A leucine flanked by arginines lies at the center of the binding site on the target, a DNA-binding MarR family transcriptional regulator from Catenuloplanes. The binder is a 63-residue helical minibinder. All complexes described here are modeled, and all binding outcomes are predictions drawn from them, not measurements.

Target sequence: MTEKTGEPASDAQILGRVASALRRADLAMLAVKERPLRKLGTSGSLYAVLVNLHVKPGQTAAELARVVGVTPQAIQPLVSKLVERGWVERRSHARHAGIQELHLTDEGLRETGRADRVMAHLDDHLRTSLGPADYDRLADLLGRVVDHLADWSPPADA

Starting binder: SELTPEEKVDAQLEFIREYAKENGRDDETDEDFELIRRILEAVADADDDDQREIIAEILRRLL

Co-folded model of the target and the binder:
Amino acid sequence: MTEKTGEPASDAQILGRVASALRRADLAMLAVKERPLRKLGTSGSLYAVLVNLHVKPGQTAAELARVVGVTPQAIQPLVSKLVERGWVERRSHARHAGIQELHLTDEGLRETGRADRVMAHLDDHLRTSLGPADYDRLADLLGRVVDHLADWSPPADA
Amino acid sequence: SELTPEEKVDAQLEFIREYAKENGRDDETDEDFELIRRILEAVADADDDDQREIIAEILRRLL
């Protein structure tokens, strides 16, 4: 919060905020990962779906949208593309016939592994460049940011 | 049209800049748009569906 009520913060103050640094880092990650992932027939968005189904098989499209961070409308074409490729399959839910669970196929698991090697290489670059201690501290601080945001409320309202 | 790859990236970047402005996003910096240009350049040789997908991804991060 600036000391001048009613005026926006200076450019230097805004650029120095954690939120600005996070946006820049996210954009920079997108800038370097898309070409190599696309050469493998995937993308950052498709990879996110694939890796989440590897970690927790049987999710619904709605659950995936929440964990991937896209709208329910945006998740559907991603899932459909992966199903069309034979990398993901839909299975009926055991208790609720109207619910479809999503699973990686054997081919999907292999393709997720190929894409994950690209992402692991990028992660190794970050770890090497920052050094292991700074890398681990950054990961810890980012997790703590997530935890502390759960307690934030906007300024008192009417 | 017969835009060069560079001209297409320029048009895409301008579209993104105007879209963000129209949706009340005035806090993006020149540095942010430099990174967005690099993203668009990374997919400039991809087909139109792939380019549209990355533009949507960029917009989700801005909005």

That leucine, target L27, forms a nonpolar patch with A28, L30 and A31, with R23 and R24 at one end and R35 and R38 at the other. Each variant is made from the parent, the best design so far, and compared with it.

## Variant 1: L35E/D50N/E53D/R61Y

Binder L35, in helix 2, rests on target R24, L27 and A28. In helix 3, D50, E53 and R61 form salt bridges with target R38, K81 and D26, respectively. We expect this variant to bind far more weakly than the parent. It has no reliable placement on the target, plausibly because a charge meets the nonpolar patch while salt bridges are removed.

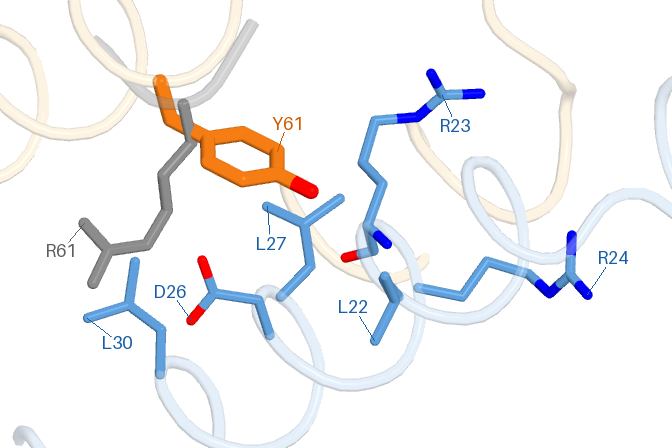
R61Y overlaid on the parent's pose near target D26, L27 and L30, with the old side chain gray, the new one orange and target residues blue. Dashes in these pictures mark polar contacts in a single prediction; the text goes by what most predictions agree on, which may be fewer bonds.

## Variant 2: A46F

Binder A46, in the loop between helices 2 and 3, makes no lasting target contact. The model says A46F leaves the interface about as strong as before, so the parent stays. The new ring lies against target R35 and R38, but contacts elsewhere are both gained and lost, which may even out.

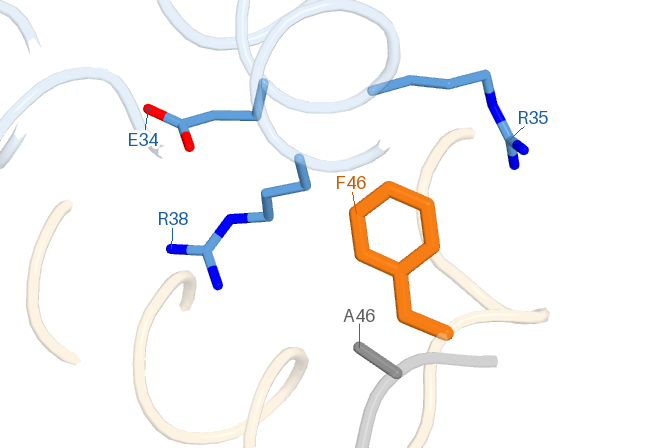
A46F beside target E34, R35 and R38.

## Variant 3: I39F/D50Q/I54N/R61G

Binder I39, in helix 2, covers target L27, L30 and A31. Binder I54 meets target L30 and E34, while D50 and R61 supply salt bridges. These mutations probably loosen predicted binding greatly. No clear bound arrangement emerges, and crowding, lost nonpolar contact and lost charge pairs could all contribute.

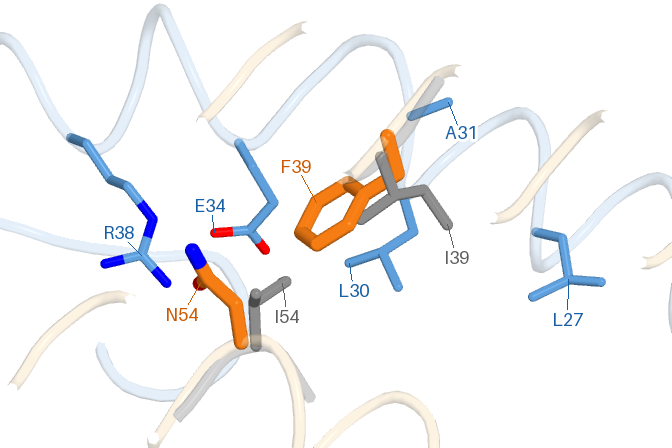
I39F/I54N overlaid on the parent's pose near target L27, L30, A31 and E34.

## Variant 4: R60A

Binder R60, in helix 3, only grazes target S45, V70 and A74. Swapping in alanine is predicted to give an about equally good binder, and the mutation is not kept. A60 has no consistent target contact, suggesting that the arginine contributes little.

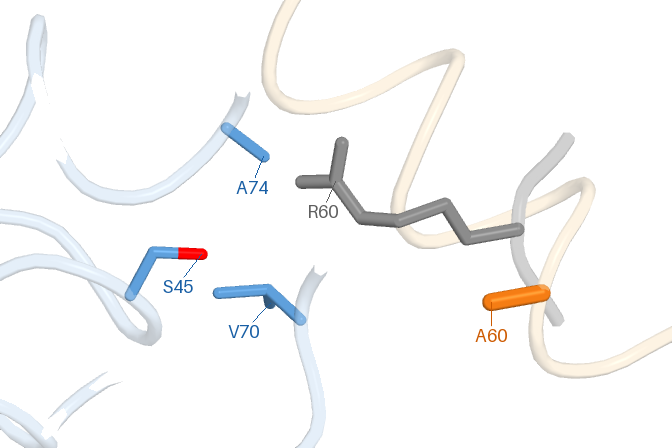
R60A near target S45, V70 and A74.

## Variant 5: A42D

Binder A42, late in helix 2, makes a backbone hydrogen bond with target R35. For A42D, we expect binding on par with the parent, which is retained. The aspartate keeps that bond and adds a salt bridge to R35 and a backbone hydrogen bond to target R38. Repulsion from nearby target E34 may cancel these gains.

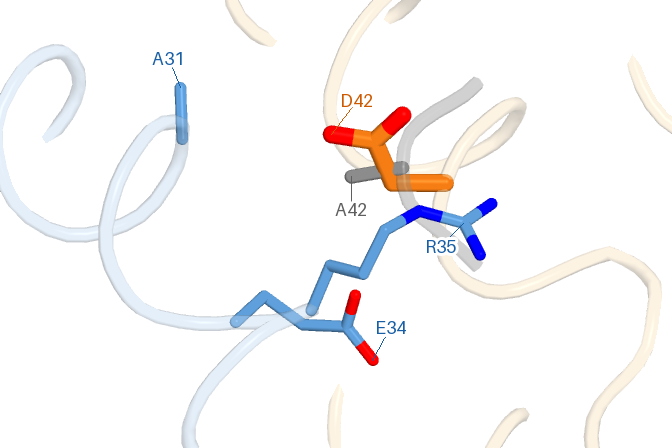
A42D beside target A31, E34 and R35.

## Variant 6: E28P/L35M/R38E/E57R

Binder E28 brushes target R23, and binder R38 brushes target A31 and V32. Binder L35 sits on the nonpolar patch, and E57 hydrogen bonds to target S45. The model says this set weakens the interface. Without a dependable pose the cause is unclear, although an arginine at 57 may suit this arginine-rich site poorly.

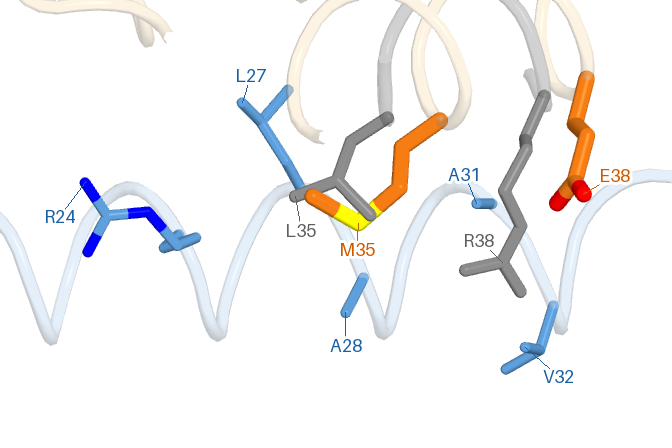
L35M/R38E near target R24, L27, A28, A31 and V32.

## Variant 7: D32V/I39K/D45W/R60P

Binder D32 pairs with target R23 and touches L27, while binder D45 pairs with target R35. The binder's I39 is central and its R60 peripheral. By prediction, this combination binds far less tightly. The complex is poorly defined. Likely liabilities are the lost acids, a lysine facing nonpolar surface and a proline disrupting helix 3.

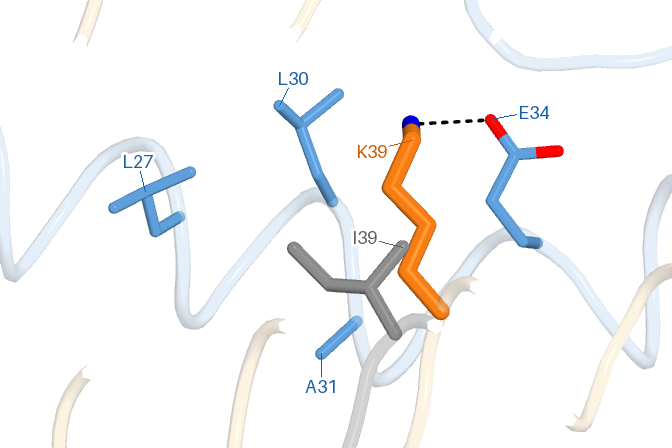
I39K near target L27, L30, A31 and E34.

## Variant 8: D27W/D32L/L35V/R60Y

Binder D27, in a loop, joins D32 in pairing with target R23. Binder L35 lies on the patch and R60 at the rim. Swapping in these residues is expected to make a weaker binder. No trustworthy pose results, perhaps because target R23 loses its acidic partners.

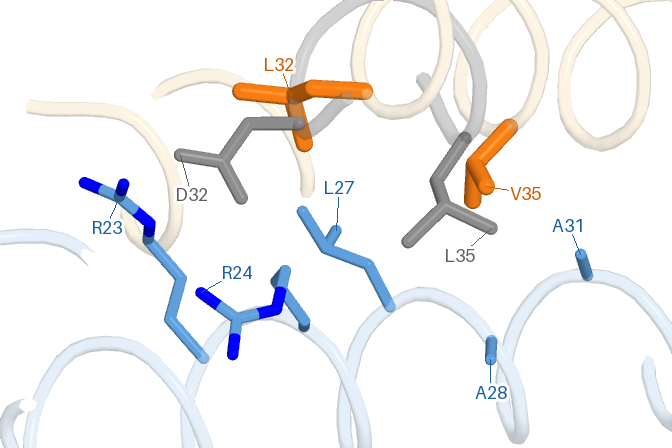
D32L/L35V near target R23, R24, L27 and A28.

## Variant 9: R61Q

Binder R61 lies along target D26 and L30 and pairs with D26, though it is also near the positive target K33. For R61Q, we expect weaker binding than the parent's. The new contacts are uncertain, but neutral glutamine cannot form the salt bridge, which appears to outweigh any repulsion from K33.

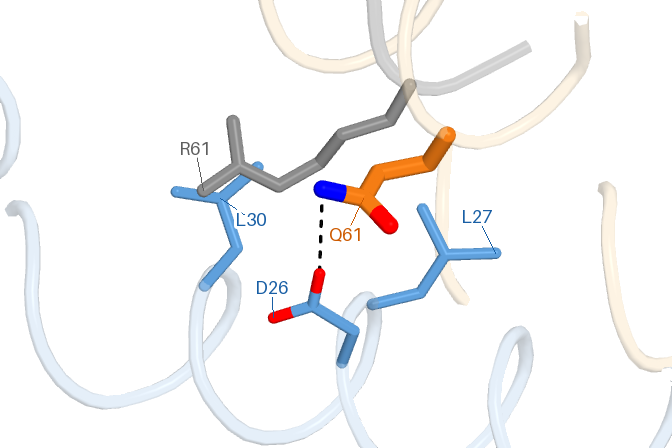
R61Q beside target D26, L27 and L30.

## Variant 10: I39F

Binder I39 sits against target L27, L30 and A31. The model says I39F greatly weakens the interface. The binder finds no convincing position, suggesting too little room for an aromatic ring. This mutation alone could account for the result of variant 3.

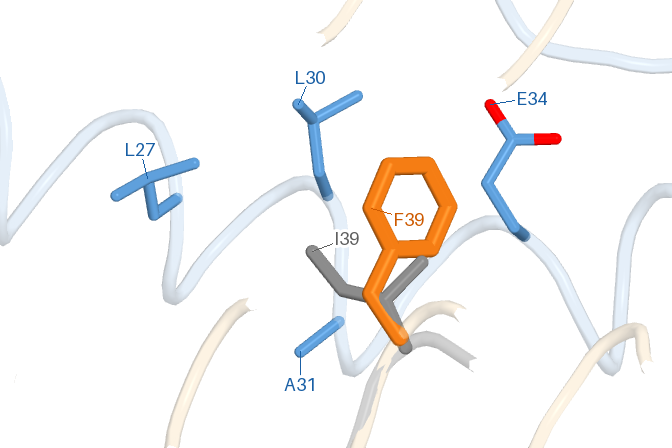
I39F beside target L27, L30, A31 and E34.

## Variant 11: D32W

Binder D32, early in helix 2, forms a salt bridge with target R23 and contacts L27. In the prediction, D32W leaves the binder holding the target less tightly. Its contacts cannot be assigned, but tryptophan removes the charge and adds bulk, and either could be responsible.

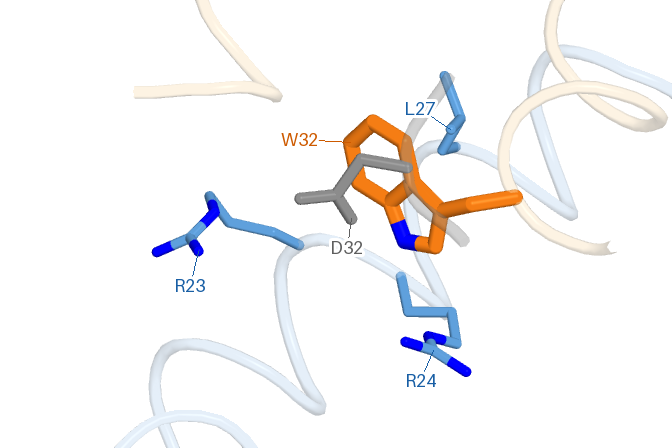
D32W beside target R23, R24 and L27.

## Variant 12: E28D/A42K/D45Q/R61K

Binder E28 skims target R23, binder A42 and D45 engage target R35, and binder R61 pairs with target D26. Swapping in this set is predicted to give a much weaker binder. The pose is unresolved. Adding a lysine and removing an acid near R35 may create repulsion, and the shorter K61 may not substitute for arginine.

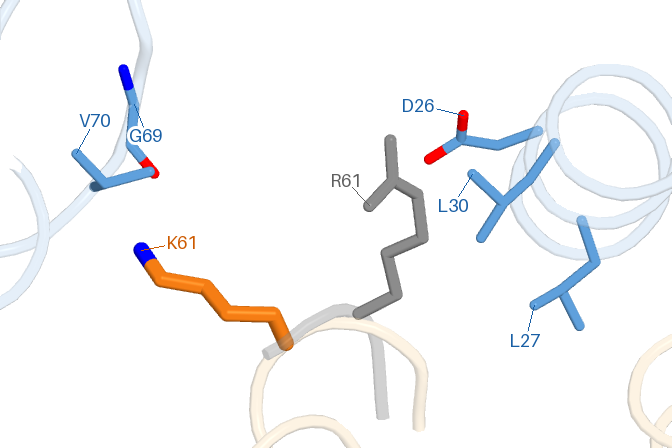
R61K overlaid on the parent's pose near target D26, L27 and L30.

## Variant 13: D27E/E31D/I36L/I39L

Binder D27 and E31 pair with target R23 and R24, respectively, and binder I36 and I39 both touch target L27. We expect binding far weaker than the parent's. No reliable complex emerges even though every mutation preserves charge or nonpolar character, so side-chain length and branching seem to matter somewhere in this set.

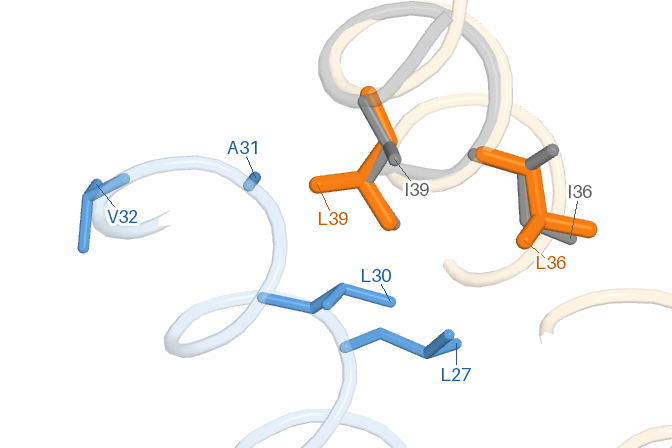
I36L/I39L overlaid on the parent's pose near target L27, L30 and A31.

## Variant 14: I36V/A42S/A46F/R52Q

Binder I36 contacts target L27, and binder A42 has its backbone hydrogen bond with target R35. Neither A46 nor R52 steadily touches the target. The model says this set strengthens the interface, and it becomes the parent.

V36 only grazes target L27, S42 keeps the backbone bond, and Q52 makes no lasting contact. F46 rests on target R35 and R38, and binder E53 and I54 also engage that R38, with I54 leaving target L30. A46F alone produces these same R38 contacts without a predicted gain, so the benefit probably involves the other mutations, separately or in combination with it.

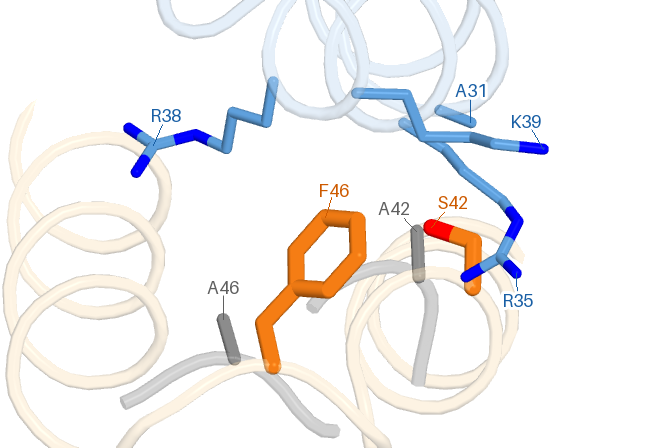
A42S/A46F near target A31, R35, R38 and K39.

## Variant 15: D27G/D50E/R61V/L62M

In the new parent, binder D27, D50 and R61 pair with target R23, R38 and D26, respectively, and binder L62 lightly touches target R23 and L27. These mutations probably loosen predicted binding and are not kept. E50 preserves its salt bridge, G27 retains only a backbone hydrogen bond, and M62 stays marginal. V61 touches target R23, D26 and L27. The lost charge pairs at 27 and 61 are a likely cause, along with lost contacts from helix 3 to target R38 and S45.

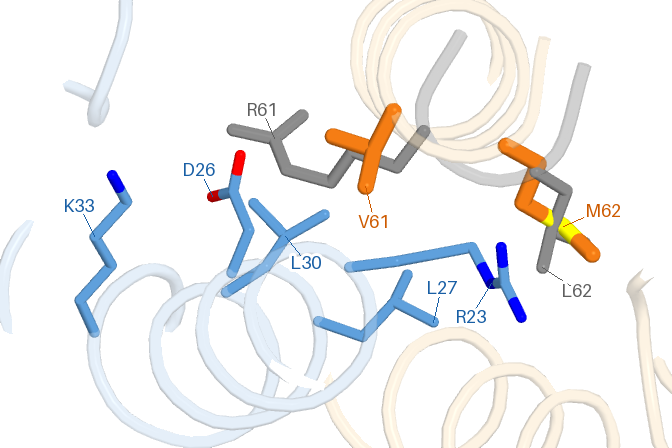
R61V/L62M near target R23, D26, L27 and L30.

## Variant 16: I39A

In the parent, binder I39 contacts target L30 and A31. Swapping in alanine is predicted to make a stronger binder, and the mutation is kept. A39 still reaches those residues, while binder V36 settles against target L27 and binder E31 regains its salt bridge with target R24. A smaller side chain may let helix 2 seat more closely, consistent with the poor showing of I39F.

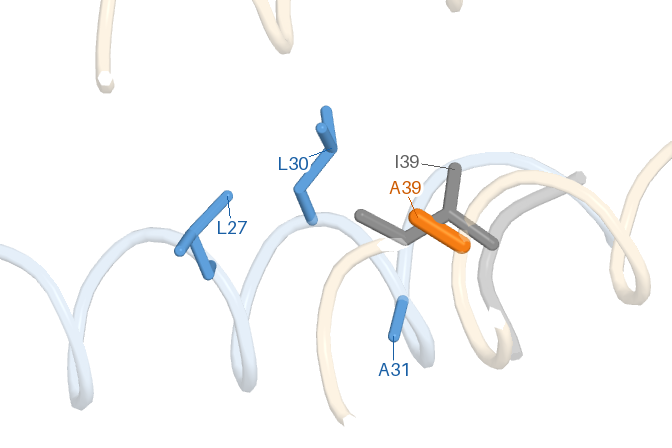
I39A beside target L27, L30 and A31.

## The final design and what the predictions favor

The best design is variant 16, which carries I36V/I39A/A42S/A46F/R52Q. Its predicted binding is far stronger than that of the starting binder, and its interface is modeled with moderate confidence.

Final binder: SELTPEEKVDAQLEFIREYAKENGRDDETDEDFELVRRALESVADFDDDDQQEIIAEILRRLL

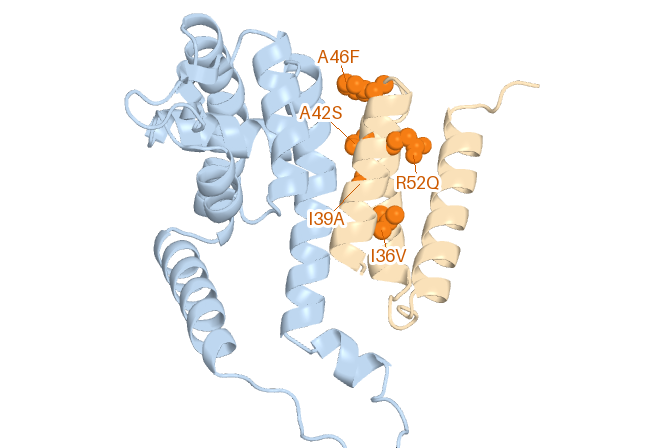
The final complex, with the target pale blue, the binder pale orange and side chains that differ from the start as orange spheres.

The predictions favor a compact nonpolar center, with binder L35, V36 and A39 covering target L27, A28, L30 and A31. Position 39 does best with a small side chain, although alanine is tested only alongside the mutations of variant 14.

Around this center, they favor complementary charges. Binder E31 and D32 meet target R24 and R23, binder D45 meets target R35, and binder D50 and E53 meet target R38, with E53 also reaching target K81. Arginine at binder position 61 pairs with target D26 and lies across the neighboring leucines. Among these charged residues, only D32 and R61 are supported by single mutations. Binder S42 and F46 fit near target R35, but show a benefit only as part of a set.

The changes to avoid are an aromatic side chain at 32 or 39 and loss of the arginine at 61. Combined mutations also argue, less directly, against placing charges on the nonpolar patch or removing the acids that face the target's arginines.